Designing a nanobody against a Xanthomonas ANTAR domain protein

A surface that mixes charged, polar and oily groups poses an awkward chemical problem: a binder must cover the oily parts while replacing the water it strips from the rest. The site considered here, on an ANTAR domain-containing protein from Xanthomonas arboricola, is such a surface, built mostly of helices. The binder is a nanobody of 113 residues. All structures and outcomes below come from computation, and none has been checked by experiment.

Target sequence: MRVLLVNDTEKPIGELRQALTCAGYAAVGAGVAAYVVDGLALARLAPIVQVALARFAQESNMRKRLDDVQQALQDRKLSDRAKGLLMEKRGLSEADAYAALRQQAMKQGVKLAEVARRIVAMAELLG

Starting nanobody: DVQLQASGGGSVQAGGSLRLSCVASQNISDLWGMGWYRQVPGSQRERVALIGRATIQYAGSVEGRFTISRDNAKNSIYLQMNNLKPEDSAVYYCRANGWLPYWGQGTQVTVSS

Structure prediction before any mutation:
């Protein structure tokens, strides 16, 4: 099934093409505009475009949320590794290791995971 | 750069008490923790006590007899050592933990039978 791509000043044509492809339509372009060539009635175009855009937005939001969760997991793993290094190399308790990470993050003006990354990078010097 | 000056060592008979002091050249409230280590000749330094921001830790051999404390206004930590035993004889070192670790010079503690 082919769908007409129309220049819309509110959305790039590239995003519309991707949304329609994700919804199972073949987008056919000619120059700055694409045409529906497979007999789709023009009066039915608006609801098809609305469903395609909604599905694309939903998938994009879900992928963004997945990426955020994966980043949070990686940040937690890095912080746990840094905590373990501080406990092993500096003898700090678990509570004091986290306090050190938090204090250093405030002092350096960066996120706790960035301090953790720096501590892991300097692990040989923690002794 | 943090400089540490340890003092208060000396000789005492078994069962006696000593109080060690360690003065830092910088504000100790910014440190991750400070502590006392001890070393006898031919052995590795062992941790005796560590005072962190949230917790205090002691070696099992000194728990109940030694007390570490901190005075931020004087940039100092202390080690009150009670009921001393001959096996507590060692050179005692102060250590500060921050982004870099720092060591003080040792102070000798000798406990005679």
């Amino acid at each position: 099934m082919r769908v007409l791509l129309v220049n819309d000043t509110e959305k790039p044509i590239g995003e519309l093409r991707q949304a329609l492809t994700c919804a199972g339509y073949a987008a056919v372009g000619a120059g700055v505009a694409a045409y529906v060539v497979d007999g789709l009635a023009l009066a039915r175009l608006a609801p098809i475009v609305q469903v395609a855009l909604a599905r694309f937005a939903q998938e994009s939001n879900m992928r963004k949320r997945l990426d955020d969760v994966q980043q949070a997991l990686q940040d937690r793993k890095l912080s746990d590794r840094a905590k373990g290094l501080l406990m092993e190399k500096r003898g700090l308790s678990e509570a004091d290791a986290y306090a050190a990470l938090r204090q250093q993050a405030m002092k350096q003006g960066v996120k706790l995971a960035e301090v953790a990354r720096r501590i892991v990078a300097m692990a040989e010097l923690l002794g | 750069d943090v400089q540490l000056q340890a003092s208060g060592g000396g000789s005492v008979q078994a069962g006696g008490s000593l109080r060690l002091s360690c003065v830092a050249s910088q504000n100790i409230s910014d440190l991750w923790g400070m502590g006392w280590y001890r070393q006898v000749p031919g052995s590795q330094r062992e941790r005796v006590a560590l005072i962190g921001r949230a917790t205090i830790q002691y070696a099992g051999s000194v728990e109940g007899r030694f007390t570490i404390s901190r005075d931020n206004a004087k940039n100092s930590i202390y080690l009150q050592m009670n009921n001393l035993k001959p096996e507590d004889s060692a050179v005692y070192y102060c250590r500060a933990n921050g982004w870099l670790p720092y060591w003080g010079q040792g102070t000798q503690v000798t406990v005679s039978s």

Numbering runs sequentially along each chain and follows no antibody scheme. Mutations are always in the binder, often in its CDR loops. Each variant is made from, and compared with, the working design, meaning the best so far.

Binder R53, in CDR2, lies against target A99 and Q103, and its backbone hydrogen-bonds to target D96. Would R53F hurt the binder's grip?

Result: No, predicted binding holds about steady, and the starting design stays. The ring keeps those contacts and also packs against target D96 and A100. Elsewhere, binder D30, W32 and R95 lose contacts, which may cancel the benefit.

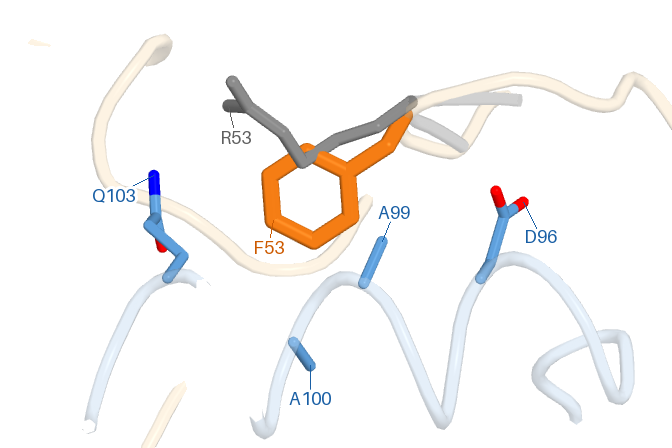
R53F beside target D96, A99, A100 and Q103, with the old side chain gray, the new one orange and the target's residues blue. Dashes in these pictures mark polar contacts in a single prediction; the text follows the consensus of the predictions, so the two can differ.

Binder L100, in CDR3, only grazes target R90. What happens to binding with L100M?

Result: Very little, by prediction, and the mutation is dropped. Methionine grazes the same arginine, so one oily side chain replaces another at the fringe of the interface.

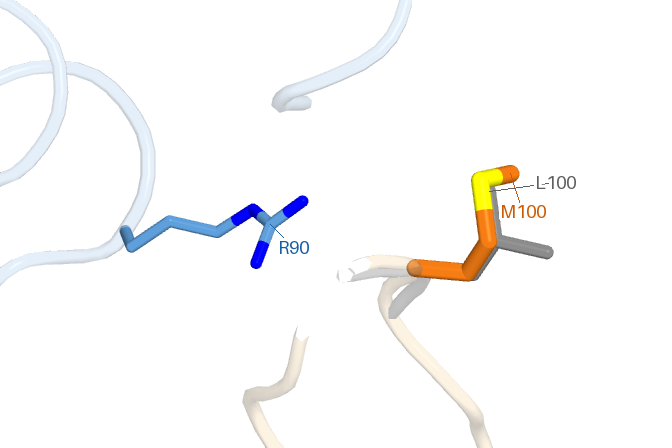
L100M near target R90.

Binder L31, in CDR1, brushes target Q103, while R53 and L100 sit as before. Is the combination of L31F, R53F and L100Q neutral?

Result: No, it is predicted to be beneficial and becomes the working design. F53 again spreads over the target helix, while F31 and Q100 remain marginal. Binder D30 trades its backbone hydrogen bond to target Q103 for a salt bridge with K107, and binder W99 reaches target V115. Since R53F alone makes little difference, the other mutations probably contribute, perhaps by shifting the loops.

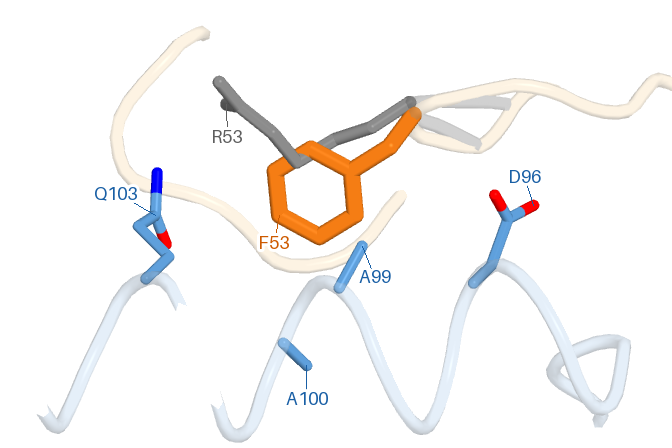
R53F with target D96, A99, A100 and Q103.

Binder T55, in CDR2, hydrogen-bonds to target S93 and D96. In CDR3, the backbones of G98 and W99 bond to target R90, and the tryptophan lies against target Q104, V115, R118, I119 and M122. With T55V, G98N and W99H, is binding tighter or looser?

Result: Far looser in the prediction, which finds no reliable bound arrangement. The variant is discarded. Valine lacks threonine's hydroxyl, and histidine offers much less oily surface than tryptophan. Either loss could be serious, though neither can be separated from the effect of G98N.

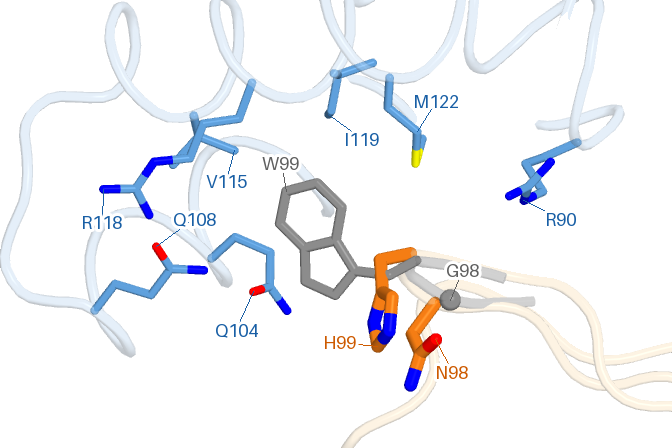
W99H and G98N laid onto the earlier design's pose, near target R90, Q104, V115, R118, I119 and M122.

Binder S29, in CDR1, bonds through its backbone to target Q103. L50, in CDR2, rests on target L92, and R95, in CDR3, sits near the like-charged target R90. Does a variant with S29V, L50E and R95S lose or gain affinity?

Result: It loses a great deal of predicted affinity and is set aside. V29 keeps the backbone bond, S95 makes no lasting contact, and E50 only skims target R90 and L92. Replacing a leucine-to-leucine contact with a charge is a plausible cause, and removing the like charge is not enough to rescue this combination.

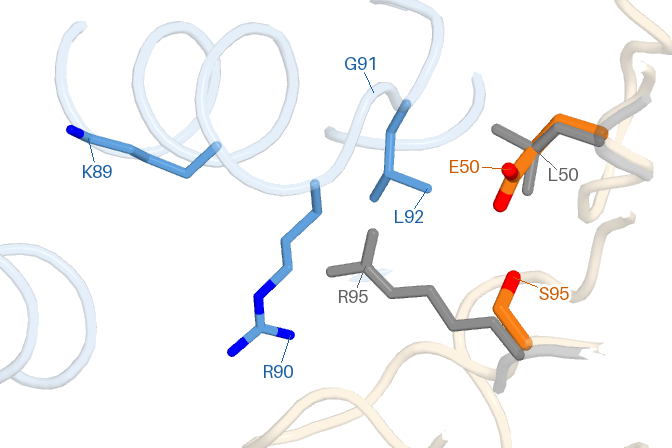
L50E and R95S near target K89, R90, G91 and L92.

Binder F53 covers target D96, A99, A100 and Q103. Would F53H weaken the grip?

Result: No, modelled binding stays about level, and F53 remains. Histidine keeps the backbone bond to target D96 but packs only against A99. The wider coverage of phenylalanine therefore seems dispensable.

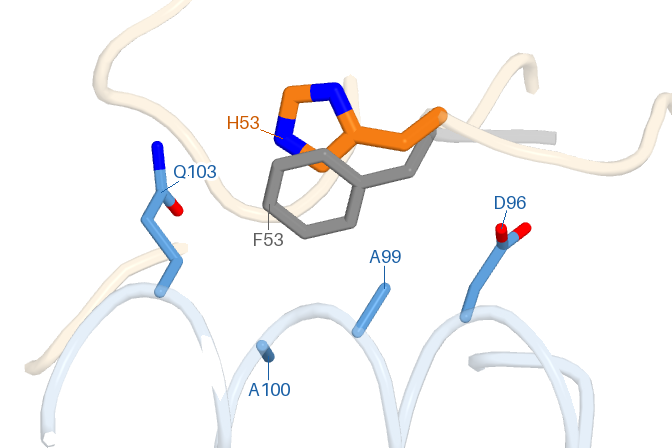
F53H beside target D96, A99, A100 and Q103.

Binder S29 meets target Q103 through its backbone. What does S29T do to binding?

Result: Predicted binding is roughly unchanged, so serine stays. Threonine makes the same backbone bond, and its extra methyl group finds no partner on the target.

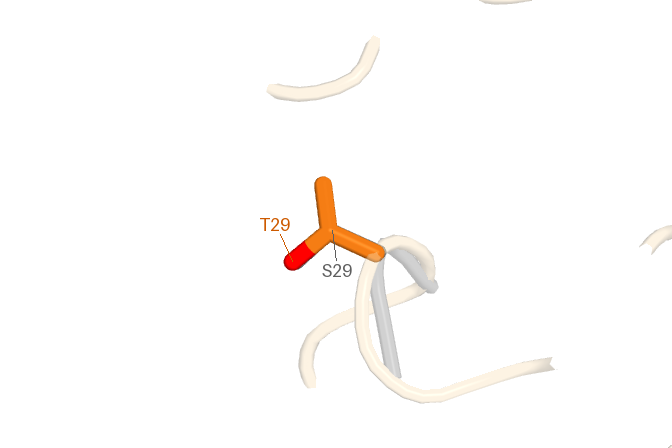
S29T, with no target residue close enough to be drawn.

Binder S29 still bonds to target Q103, F53 covers the helix around target A99, and R95 sits near target R90. Are S29E, F53W and R95K neutral together?

Result: No, they are predicted to be detrimental and are dropped. E29 and K95 make no stable target contact, and W53 packs only against target A99 and Q103. Binder L50 also loses target L92, and binder W99 loses target V115. These scattered losses suggest a shift in how the binder sits, perhaps from the bulkier ring.

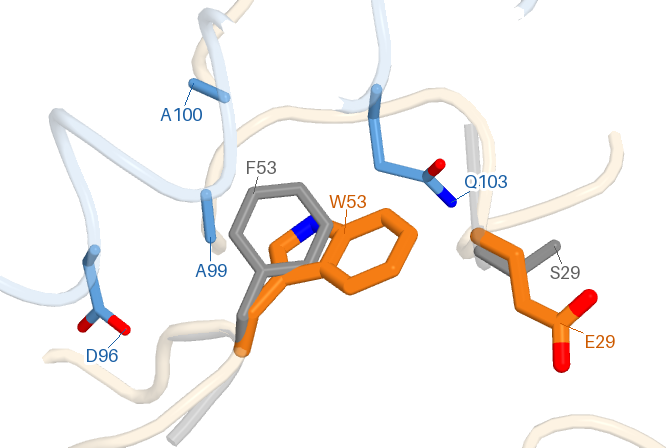
F53W and S29E, with target D96, A99, A100 and Q103.

Binder N97, in CDR3, lies against target R90 and hydrogen-bonds to its backbone. Does N97D bind more tightly or more loosely?

Result: More tightly, according to the prediction, and it becomes the working design. Aspartate keeps the packing and replaces the hydrogen bond with a salt bridge to target R90, although binder F53 stops packing against target D96. The likely reason for the gain is that a side chain of nearly identical shape now brings an opposite charge to the arginine.

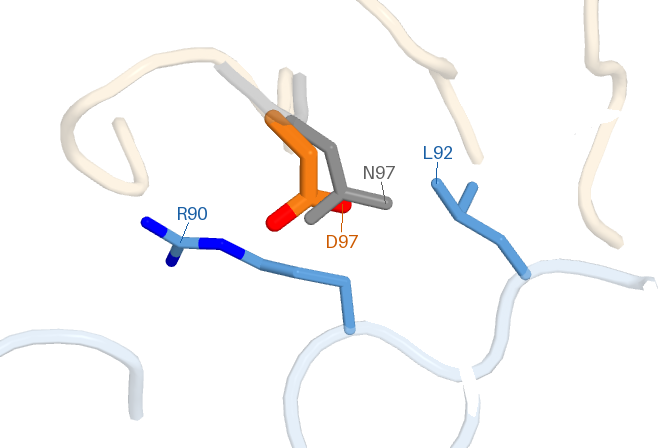
N97D beside target R90 and L92.

Binder P101, in CDR3, lightly touches target R90 and G127. Does P101E lose or gain affinity?

Result: Neither, as modelled, and proline stays. Glutamate packs against target R90 and forms a salt bridge with it. With binder D97 already paired to that arginine, another acid may add too little to repay the cost of shedding water.

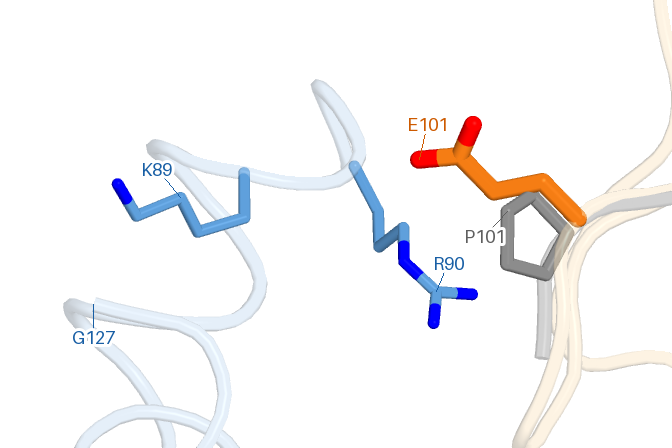
P101E near target K89, R90 and G127.

Binder G52, in CDR2, grazes target D96, F53 covers target A99, A100 and Q103, and R95 remains near target R90. Would G52A, F53K and R95K hurt the grip?

Result: No, predicted binding holds, and the working design is unchanged. A52 packs against target D96, K53 keeps its backbone bond but packs only against target A99, and K95 has no lasting contact. Position 53 again appears tolerant, though gains and losses could be cancelling.

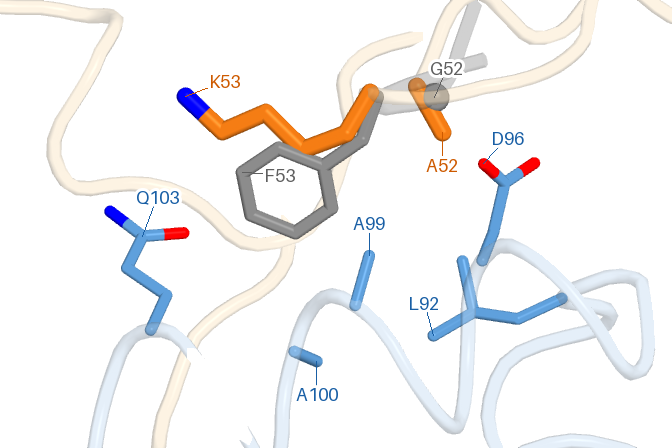
F53K and G52A near target L92, D96, A99, A100 and Q103.

Binder S29 retains its backbone bond to target Q103. What happens with S29D?

Result: Computed binding scarcely moves, and serine is kept. Aspartate preserves the bond without gaining a partner. Negative charge here is thus unlikely, by itself, to explain the earlier loss involving S29E.

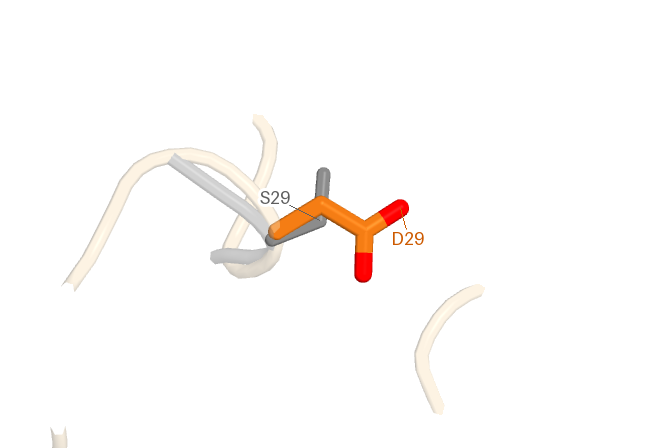
S29D, with no target residue near enough to be shown.

Binder W32, in CDR1, nestles against target L86, A100 and Q104. The backbones of binder F53 and G98 bond to target D96 and R90, respectively. Is the set W32Y, F53L and G98S neutral?

Result: No, it is detrimental in the prediction and is not kept. Y32 bonds to target R90 and packs against L92 and A100, but leaves L86 and Q104. L53 loses the backbone bond, while S98 keeps its own. Binder T55 and D97 also lose packing. The smaller ring may fill the tryptophan's place poorly, but it is not tested alone.

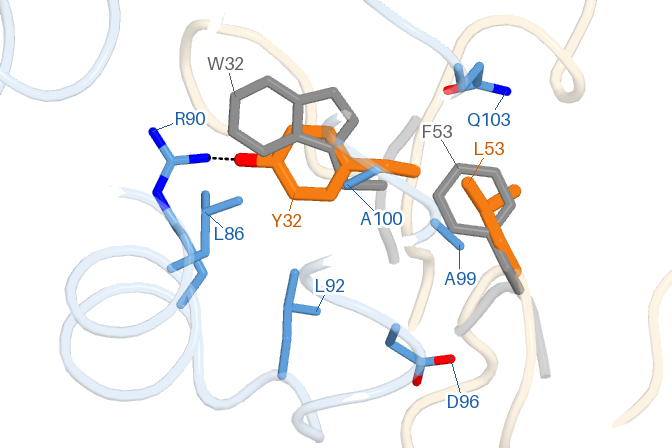
W32Y and F53L among target L86, R90, L92, D96, A99, A100 and Q103.

Binder A54, in CDR2, and G98 offer only backbone bonds, to target D96 and R90 respectively, and P101 brushes target R90 and G127. With A54T, G98Y and P101V, is binding tighter or looser?

Result: Tighter, as predicted, and this becomes the working design. Both backbone bonds survive. T54 adds a side-chain bond to target D96, Y98 packs against target Q104 and bonds to Q104 and K107, and V101 rests on target R90. Binder D30 and W32 also gain bonds to target Q103. Tyrosine plausibly helps by reaching polar groups that glycine cannot, but the credit belongs to the set.

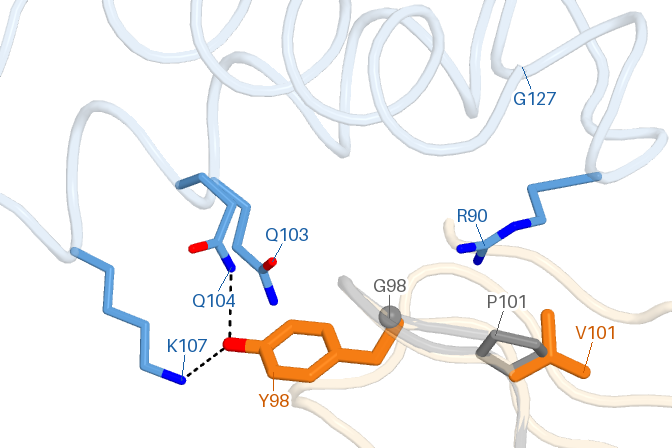
G98Y and P101V with target R90, Q103, Q104, K107 and G127.

Binder G52 sits close to target D96, T55 bonds to target S93 and D96, and Y98 bonds to target Q104 and K107. Do G52P, T55I and Y98W cost or add affinity?

Result: Predicted affinity falls sharply, with no convincing complex, and the variant is rejected. Proline may distort CDR2, while isoleucine and tryptophan each remove a bonding hydroxyl. As with T55V, losing threonine accompanies a large drop, but again in company with other mutations.

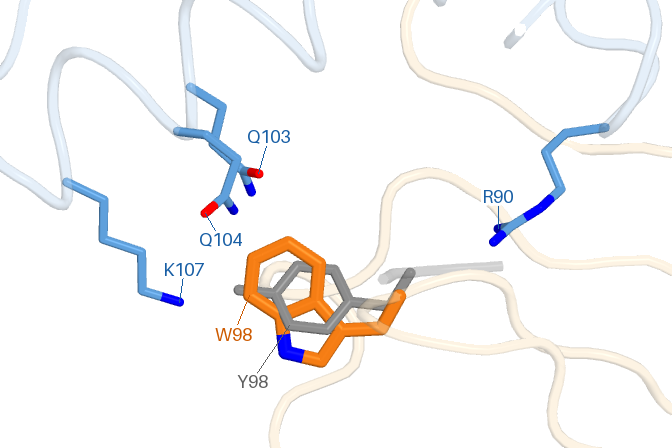
Y98W laid onto the earlier design's pose, near target R90, Q103, Q104 and K107.

Binder D30 forms a salt bridge with target K107 and a backbone bond to Q103. F53 covers the helix around target A99, and Y98 engages target Q104 and K107. Would D30E, F53W and Y98R hurt the grip?

Result: Yes, they are expected to weaken binding and are dropped. E30 keeps the salt bridge, but both it and binder W32 lose their bonds to target Q103. W53 retains most of the packing. R98 gives up tyrosine's side-chain bonds and places a positive charge near target K107, a likely source of repulsion.

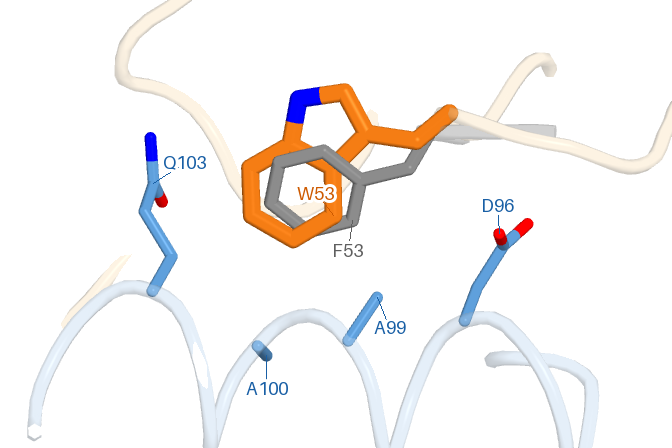
F53W beside target D96, A99, A100 and Q103.

Binder T54 bonds to target D96 through both backbone and side chain. What happens to binding with T54V?

Result: It is predicted to stay about the same, and threonine remains. Valine keeps the backbone bond and packs against target A95, while binder W32 moves its hydrogen bond from target Q103 to Q104. The hydroxyl at position 54 seems replaceable, perhaps because new packing compensates.

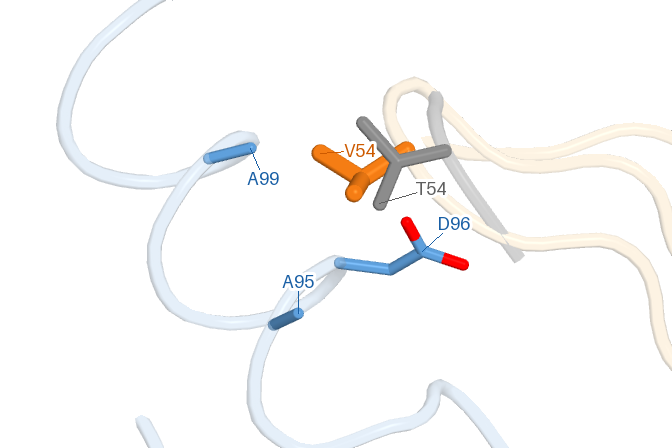
T54V with target A95, D96 and A99.

Binder G52 lies near target D96, D97 pairs with target R90, and Y98 bonds to target Q104 and K107. Are G52Y, D97Y and Y98T neutral together?

Result: No, they are predicted to be strongly detrimental, leaving no dependable bound structure, and are discarded. Tyrosine may crowd the space at position 52 and cannot form the salt bridge at 97, while threonine is probably too short to stand in for Y98.

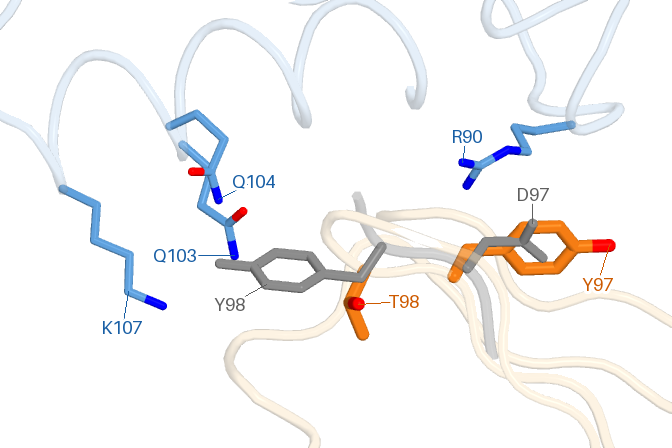
Y98T and D97Y laid onto the earlier design's pose, near target R90, Q103, Q104 and K107.

The best design overall carries L31F, R53F, A54T, N97D, G98Y, L100Q and P101V. It is predicted to bind far better than the start, and its interface is modelled with confidence.

Final nanobody: DVQLQASGGGSVQAGGSLRLSCVASQNISDFWGMGWYRQVPGSQRERVALIGFTTIQYAGSVEGRFTISRDNAKNSIYLQMNNLKPEDSAVYYCRADYWQVYWGQGTQVTVSS

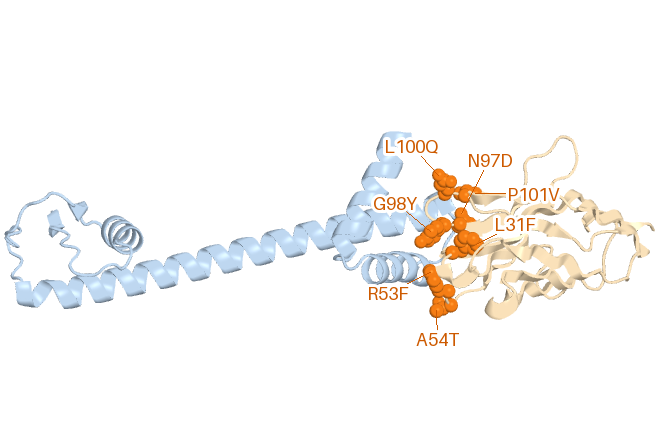
The final complex, with the target pale blue, the binder pale orange and the side chains that differ from the start as orange spheres.

The predictions favor a binder that surrounds target R90 with backbone bonds from positions 98 and 99 and an aspartate at 97, the clearest individual gain. They favor tryptophan at 99 over target V115, I119 and M122, tryptophan at 32 against target L86 and A100, and leucine at 50 against target L92. The polar groups are best met by threonine at 55 for target S93 and D96, tyrosine at 98 for target Q104 and K107, and an acid at 30 for target K107. These latter preferences rest on mutations made in groups.

Binder positions 29, 53, 54, 100 and 101 tolerate some variety, and an extra acid at 101 brings no clear predicted benefit. The features to avoid, all inferred from combined mutations, are smaller rings at 32 or 99, charge at 50, proline or bulk at 52, tryptophan at 53, loss of the hydroxyl at 55, and positive charge beside target K107.